The target is a HAMP domain-containing protein from a Magnetococcales bacterium.

Target sequence: MASIAKLVAMESILEQMTGELVLDVQSGRMGVSEELMQSLEALVDATRKIQIVRENMEASAGVTAGQEESEAEEPLYRFRLAS

Starting antibody Fv, numbered sequentially along each chain: VH: QVQLVQSGAEVKKPGSSVKVSCKASGGTFISRVTSWVRQAPGQGLEWMGWIFPELGLINYAQKFQGRVIITADESSNTAYMELNSLKSEDTAVYYCAKKRKPTPGSPEEESITAFAIWGQGTMVTVSS VL: DIVLTQTPLSLPVSLGDQASISCRSSQSVVDGNGNNLVHWYLQKPGQSPKLLIYKATNRASGVPDRFSGSGSGTDFTLKISRVEAEDLGVYFCSQGVPNNQITFGAGTKLELK

Modelled complex:
């Protein structure tokens, strides 16, 4: 339970950081560079991996056996992790 | 290995629109940025734009701004390029292209603007 | 947009010759970390382009070591140490620097004399 809550918090932080960068790029406050694009790819990948770990831990513990949790809303950044 | 398979050739009239598809296979489409490049017969290469679908980031070439719409459908692992208000000079082969992802055998990160993986091309002919 | 000027536009060779192709940009193509964001492609008749060199000097996977790239800033060169029949075709340079407006050179046709 405590470890699952930490993973949920980590996912939220990563999604917020990613979203802030995306908004800066879209608004023109930040220019596109190789390192920025590589960082954005890495953030998407990291969020996906943490989400998979969390979902596996939830399944093992039976915490989210309900359908509402398995039908979790898409992230605010309009992406869905492939597994 | 990721492969990009594009939709078939099209013949269009001036003033119409065309929508070309690009489906990734042999890997996930979530590797990430997809670019569109065209080539008129006997001519050079012309970049049209790219999309990072997971983030909703799109960047269009200034020449095509307002006429091109690049989209993606992650559930079908497919990117799309739509070109509106077609003219005869839009007659070209249209390619989708991507950078290569690092692998254990090729660990170096290539450039997002270096296109290592190309679709087979889609011929679009615009004639009256 | 950054204009890439390739010279020559046509390069007649005999097999076994050394070949050299120039790509000159209208502005610096160096990013904030010192990367020269110039790339080289070969397009054979009826085929999609094939990446040869990325970031000015790095050979792409599977590209023979007879291909080498050099240059920095605005002046870039692709060299072929011994031209083989499979090297014939059109060579393009490209760039993609800040503001991410990717452009290509007009191409250099490598052809038999």
């Amino acid at each position: 339970m405590a470890s699952i809550a930490k993973l949920v918090a980590m996912e939220s932080i990563l999604e917020q950081m990613t979203g802030e960068l995306v908004l800066d790029v879209q608004s023109g406050r930040m220019g596109v560079s190789e390192e920025l694009m590589q960082s954005l790819e890495a953030l998407v990948d990291a969020t996906r991996k943490i989400q998979i770990v969390r979902e596996n831990m939830e399944a093992s513990a039976g915490v989210t056996a309900g359908q509402e949790e398995s039908e979790a809303e898409e992230p605010l950044y309009r992406f869905r992790l492939a597994s | 290995q990721v492969q990009l398979v594009q939709s078939g050739a099209e013949v269009k009239k001036p003033g119409s629109s065309v929508k070309v598809s690009c489906k990734a296979s042999g890997g996930t489409f979530i590797s990430r940025v997809t670019s569109w490049v065209r080539q008129a017969p006997g001519q050079g290469l012309e970049w049209m734009g790219w999309i990072f679908p997971e983030l909703g980031l799109i960047n269009y070439a200034q020449k095509f701004q307002g006429r091109v719409i690049i989209t993606a459908d992650e559930s079908s692992n497919t990117a799309y390029m739509e070109l509106n208000s077609l003219k005869s000079e839009d007659t070209a082969v249209y390619y989708c292209a991507k950078k290569r992802k690092p692998t254990p055998g090729s660990p170096e990160e290539e450039s997002i603007t270096a296109f290592a993986i190309w679709g087979q091309g889609t011929m679009v002919t615009v004639s009256s | 947009d950054i204009v890439l000027t390739q010279t020559p536009l046509s390069l007649p060779v005999s097999l076994g010759d050394q070949a050299s192709i120039s790509c000159r940009s209208s502005q610096s193509v160096v990013d904030g970390n010192g990367n020269n964001l110039v790339h080289w492609y070969l397009q054979k008749p009826g085929q999609s382009p094939k990446l040869l060199i990325y970031k000015a000097t790095n050979r792409a996977s599977g590209v023979p070591d007879r291909f080498s790239g050099s240059g920095s800033g605005t002046d870039f060169t692709l060299k072929i140490s011994r031209v083989e029949a499979e090297d014939l075709g059109v060579y393009f340079c490209s760039q993609g620097v800040p503001n991410n407006q990717i452009t290509f050179g007009a191409g250099t046709k490598l052809e038999l004399k």

Nothing here is measured in the laboratory: every structure and every effect is a computed prediction.

## Heavy R32K and F52S

Heavy R32, in CDR-H1, rests against target E41 and forms a salt bridge with D45, although it also lies near the like-charged R48. Heavy F52, in CDR-H2, covers target M37, L40, E41 and V44. The variant ranks lower than the starting sequence and yields no reliable pose. Serine probably leaves a largely hydrophobic patch uncovered, but the lysine may contribute too.

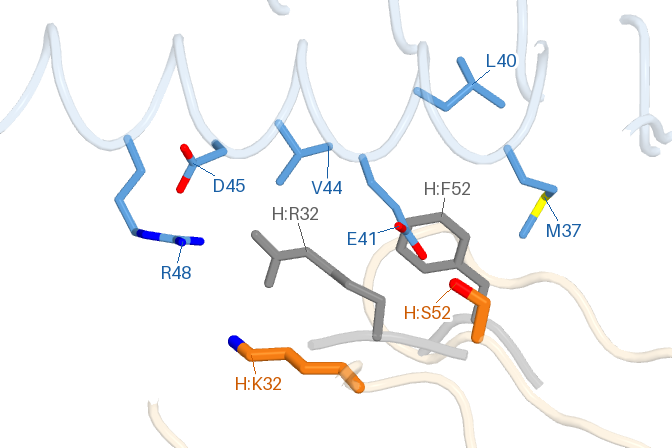
Heavy F52S and R32K beside target M37, L40, E41, V44, D45 and R48, with old side chains gray, new ones orange and target residues blue. The close-ups each come from a single predicted structure, whose polar contacts are dashed; only those that persist from model to model count as bonds in the text.

## Heavy E54I and K99N

Heavy E54 lies against target V44, while heavy K99, in CDR-H3, pairs with the charge of target E41. Together the mutations are predicted to be harmful, and the binder cannot be placed with confidence. Losing a positive charge opposite an acidic surface is a plausible cause, though neither mutation is isolated.

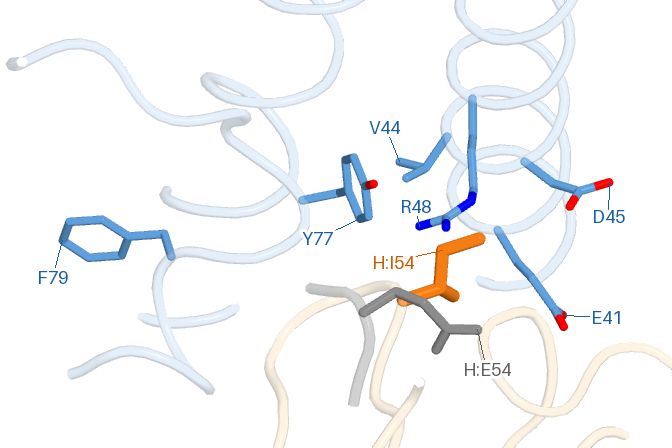
Heavy E54I near target E41, V44, D45 and R48.

## Heavy L55W and light N100D

Heavy L55 sits among target V22, L40, V44 and F79; light N100 has no lasting contact. Predicted affinity is about unchanged, and the parent sequence stays. Tryptophan keeps the leucine's partners, adds target T18 and L43, and hydrogen-bonds to the L40 backbone, while heavy R32 loses its salt bridge to D45. The patch appears to have room for a large ring, without a net gain.

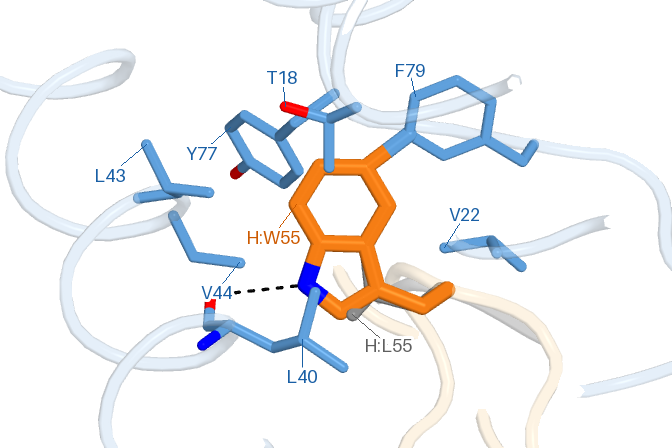
Heavy L55W among target T18, V22, L40, L43, V44 and F79.

## Heavy F29L and light V97L

Neither heavy F29, in CDR-H1, nor light V97, in CDR-L3, touches the target consistently. The variant is a better predicted binder and becomes the parent sequence. The leucines make no steady contact either, but heavy S31 and the heavy R32 backbone now hydrogen-bond to target E41, R32 reaches V44, and heavy K99 lets go of E41. Any benefit is presumably indirect, through the way the loops settle.

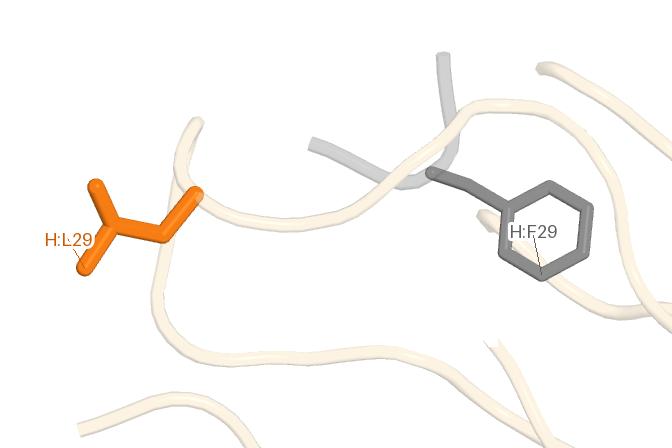
Heavy F29L, with the old binder overlaid on the new pose and no target residue close enough to draw.

## Heavy L55G and E110R

Heavy L55 contacts target V22, L40 and V44, whereas heavy E110 only grazes E34 and Q38. This variant is predicted to bind more weakly. The pose shifts, G55 makes a backbone hydrogen bond to target Q26, and R110 remains peripheral. The likelier cause is the missing leucine, since glycine has no side chain to bury in the hydrophobic patch.

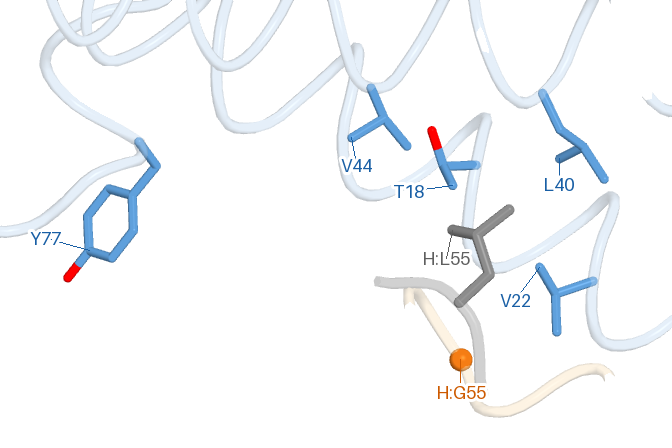
Heavy L55G facing target T18, V22, L40 and V44.

## Heavy F52I and I112P

Heavy F52 lies across target L40, E41 and V44. Heavy I112 touches target M37 and hydrogen-bonds to E34 through its backbone. Predicted affinity decreases sharply, and no dependable pose emerges. Isoleucine lacks the ring's broad face, and proline restricts the loop and has no backbone NH to donate, so either could be responsible.

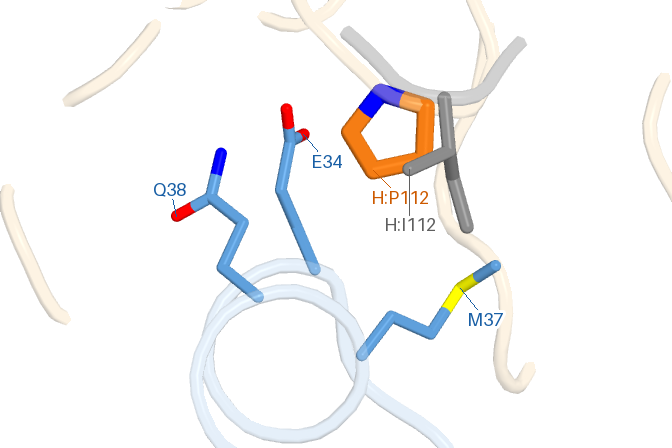
Heavy I112P near target E34, M37 and Q38.

## Heavy K101R and light P98S

Heavy K101 leans on target E41 and forms salt bridges with E41 and D45; light P98 rests on target S33 and E34. The pair is predicted to be helpful and is carried forward. Arginine keeps both salt bridges, while S98 merely brushes target V32 and S33, and heavy S111 and I112 lose their hydrogen bonds to E34. A broad guanidinium group may span the carboxylates better, or serine may relax CDR-L3; the contacts do not decide.

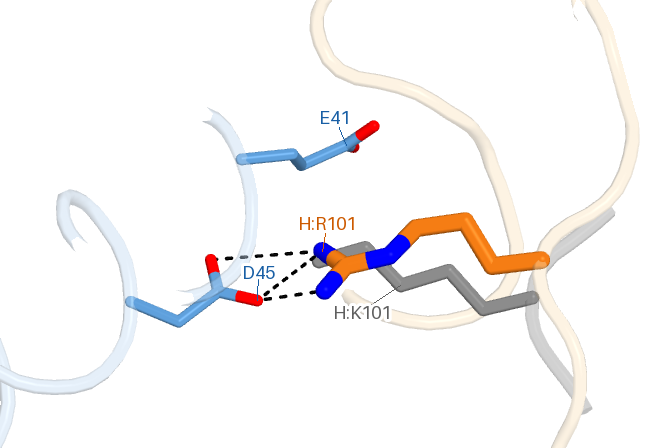
Heavy K101R beside target E41 and D45.

## Heavy E109D and light N33G

Heavy E109 lies against target Q38, and light N33, in CDR-L1, hydrogen-bonds to target E35. The mutations are predicted to be harmless but bring no advantage, so they are not kept. D109 adds a hydrogen bond to Q38, G33 gives up the one to E35, and heavy S111 and I112 regain theirs to E34. These polar gains and losses may simply cancel.

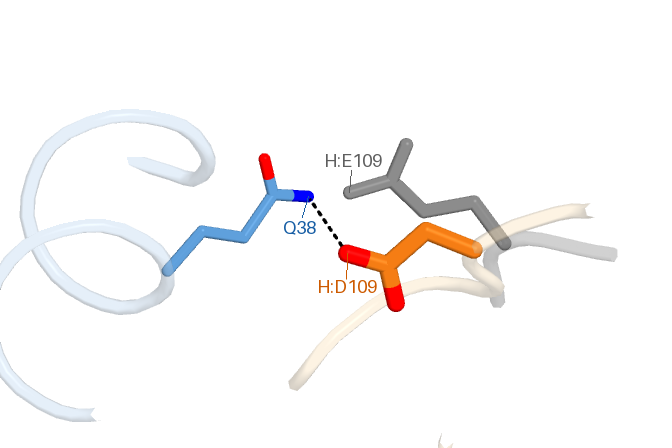
Heavy E109D next to target Q38.

## Heavy I112D

In the parent sequence, heavy I112 makes only slight contact with target E34. With aspartate there, predicted affinity increases, and this variant becomes the parent sequence. D112 hydrogen-bonds to target Q38 and the pose shifts: heavy V33 meets target M37, and light N99 settles against target V32, backbone bonded to backbone. An underused hydrophobic side chain has given way to one with a polar partner, although the repositioning may matter as much as that bond.

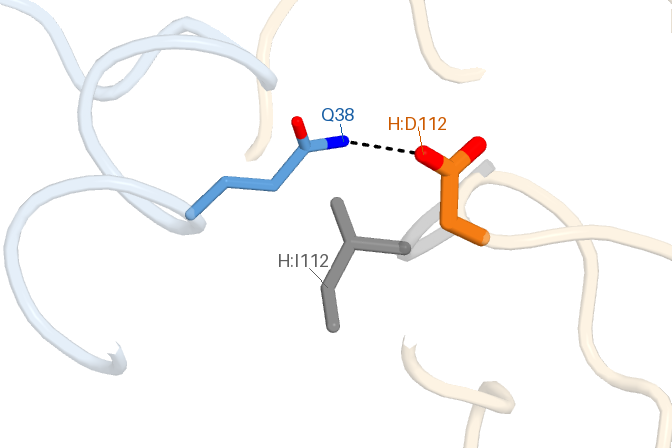
Heavy I112D and target Q38, with the old binder overlaid on the new pose.

## Heavy K99H

Heavy K99 now forms a salt bridge with target E34. Histidine in its place gives a much poorer predicted binder, with no trustworthy pose. Being shorter and mostly neutral, histidine probably cannot sustain the ion pair. This single mutation also suggests that the earlier K99N, which likewise removes the charge, contributes to that variant's lower rank.

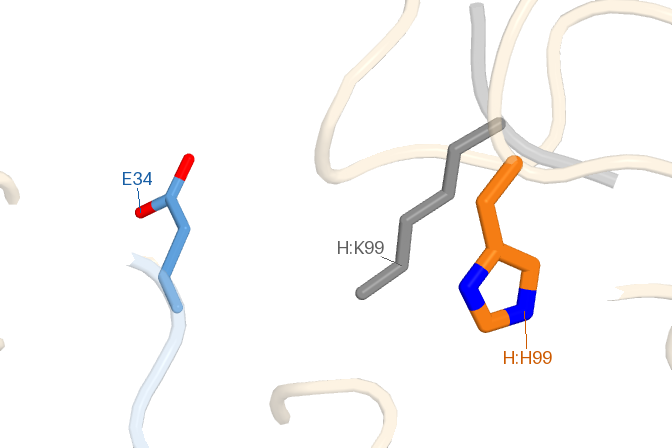
Heavy K99H opposite target E34.

## Heavy V33H and light N99H

Heavy V33 touches target M37. Light N99 lies against target V32 and M37, and hydrogen-bonds to E34 and to the V32 backbone, the latter through both main chain and side chain. The variant ranks far lower. Both histidines still reach M37, but light H99 lacks the side-chain bond to V32, and heavy S31 and R32 lose their hydrogen bonds to E41. The rings may fit poorly around M37 and disturb neighbouring contacts.

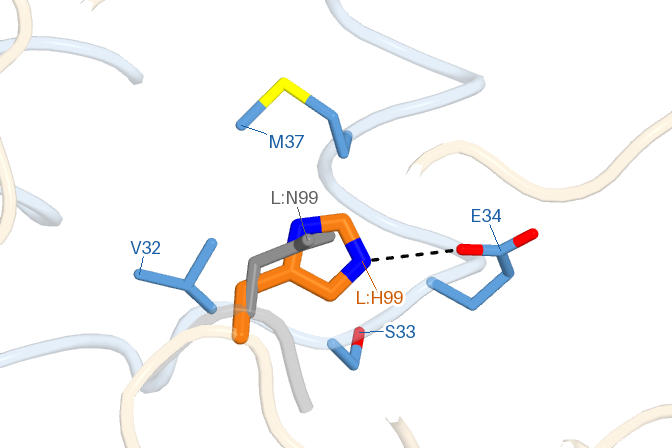
Light N99H by target V32, S33, E34 and M37, with the old binder overlaid.

## Heavy S106G and light N99D

Heavy S106 has no persistent contact, whereas light N99 engages target V32, E34 and M37. The combination is predicted to be harmful. G106 stays clear of the target; D99 still touches M37 but loses the asparagine's hydrogen bonds and puts a negative charge near E34. Replacing a hydrogen-bond donor with a repelling carboxylate is the likelier explanation.

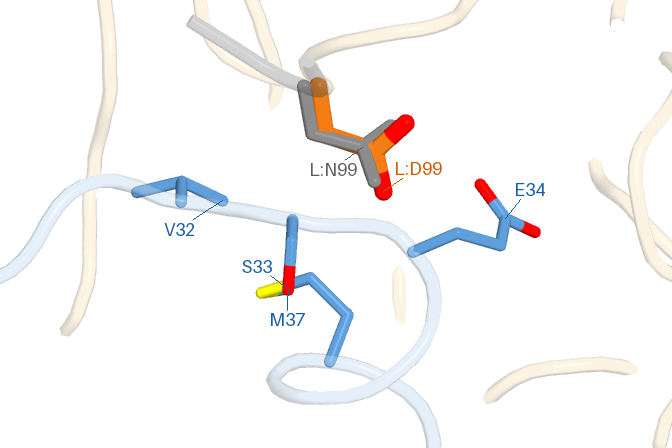
Light N99D by target V32, S33, E34 and M37, with the old binder overlaid.

## Heavy L55I and light N99D

Heavy L55 contacts target T18, V22, L40 and V44, and light N99 is again the link to V32, E34 and M37. This variant is predicted to bind more weakly than the parent sequence. I55 no longer reaches V44, and D99 hardly meets V32. In both N99D variants, heavy V33 and F52 lose M37, which points to the aspartate without clearing the isoleucine.

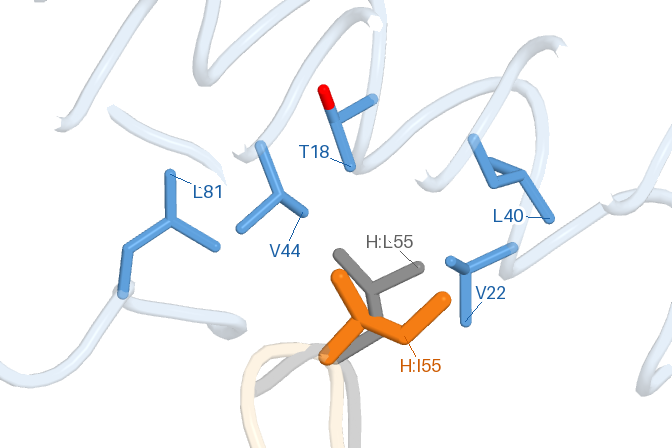
Heavy L55I among target T18, V22, L40 and V44.

## Heavy W50L and T113R

Heavy W50 covers target V32 and M37, and heavy T113 rests on target E34. Predicted affinity decreases. R113 keeps E34 and adds a salt bridge to E35, but L50 only skims M37, and heavy F52 loses that residue too. The new ion pair apparently fails to make up for the tryptophan's hydrophobic surface.

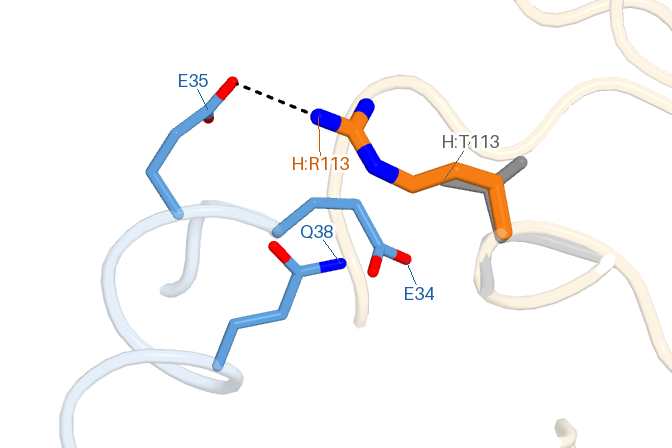
Heavy T113R near target E34, E35 and Q38, with the old binder overlaid.

## Heavy R32K

Heavy R32 forms a salt bridge with target D45, touches V44 and hydrogen-bonds to E41 through its backbone. On its own, the mutation ranks lower. Lysine keeps the D45 bridge but loses the V44 and E41 contacts and sits near the positive target R48. Charge alone therefore seems insufficient; arginine's length and shape probably count as well.

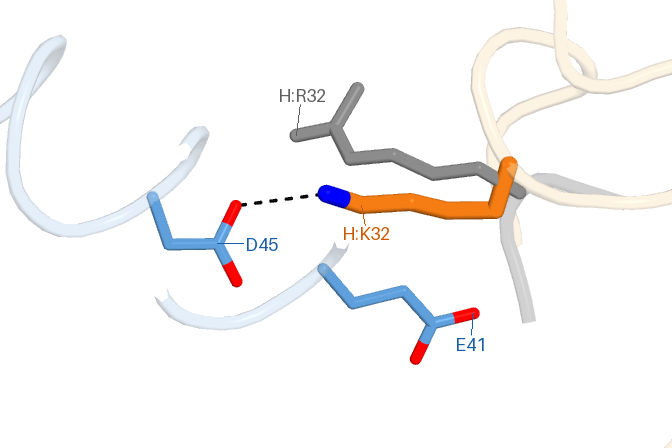
Heavy R32K near target E41 and D45, with the old binder overlaid.

## Heavy V33G and light N99I

Heavy V33 and light N99 both touch target M37, and N99 also hydrogen-bonds to V32 and E34. The variant is predicted to bind far more weakly. G33 loses contact, I99 retains packing and the main-chain bond but no side-chain hydrogen bonds, and heavy S31 and R32 again release E41. As with the histidine pair, the fit around M37 seems disrupted, though the two positions cannot be separated.

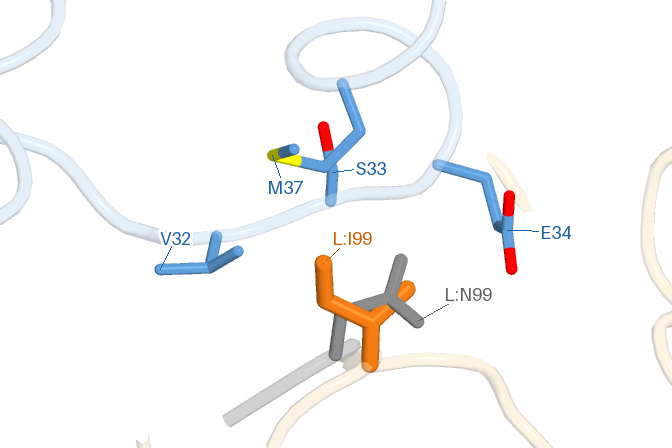
Light N99I beside target V32, S33, E34 and M37.

## Heavy R32G and G56P

Heavy R32 engages target E41, V44 and D45, while the heavy G56 backbone hydrogen-bonds to target Q26. The result is a poorer predicted binder. In a shifted pose, G32 has no steady contact, P56 meets target A82 instead of Q26, and heavy D112 loses Q38. Removing the arginine is a likely cause, given the result with lysine, and proline may also distort CDR-H2.

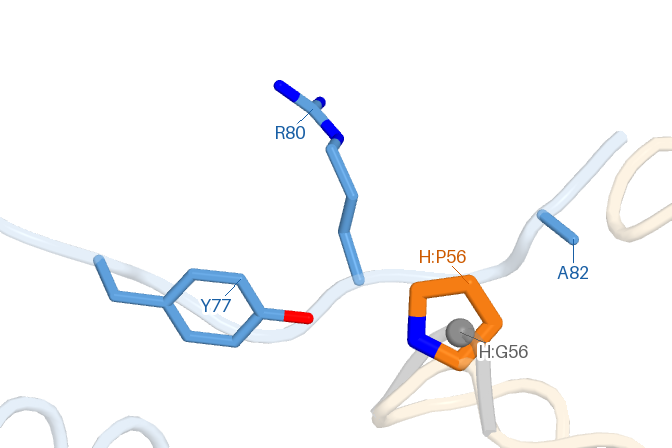
Heavy G56P near target Y77, R80 and A82.

## What the predictions favor

The best design is the variant that introduces heavy I112D, which also carries heavy F29L and K101R and light V97L and P98S. It ranks far higher than the starting sequence, with moderate confidence in its predicted interface.

Final sequence: VH: QVQLVQSGAEVKKPGSSVKVSCKASGGTLISRVTSWVRQAPGQGLEWMGWIFPELGLINYAQKFQGRVIITADESSNTAYMELNSLKSEDTAVYYCAKKRRPTPGSPEEESDTAFAIWGQGTMVTVSS VL: DIVLTQTPLSLPVSLGDQASISCRSSQSVVDGNGNNLVHWYLQKPGQSPKLLIYKATNRASGVPDRFSGSGSGTDFTLKISRVEAEDLGVYFCSQGLSNNQITFGAGTKLELK

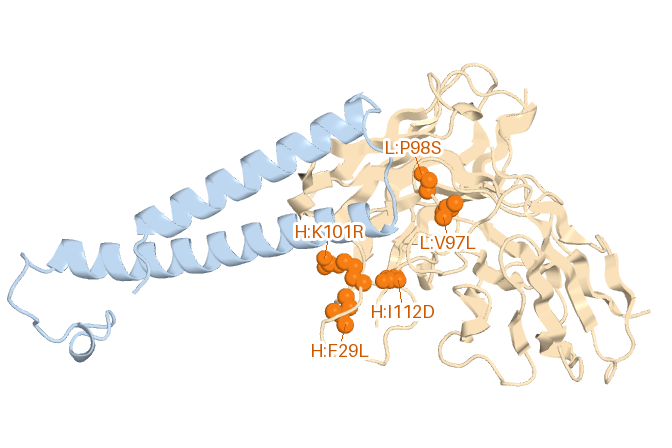
The final complex, with the target pale blue, the binder pale orange and side chains that differ from the start as orange spheres.

The predictions favor substantial hydrophobic side chains over target V22, V32, M37, L40 and V44: aromatic rings at heavy W50 and F52, and leucine at heavy 55, where tryptophan is also tolerated. Beside these, they favor long cations against the target's acids, with heavy R32 on D45, heavy R101 on E41 and D45, and heavy K99 on E34. Short polar residues complete the fit, namely heavy D112 on target Q38 and light N99 on the V32 backbone and E34, with heavy V33 close by on M37.

The changes to avoid are shrinking the hydrophobic residues, removing the charge at heavy 99, replacing heavy R32 even with lysine, and putting an acid at light 99. The evidence is most direct for heavy 32, 99 and 112, which are each mutated alone; the other preferences are inferred from paired mutations.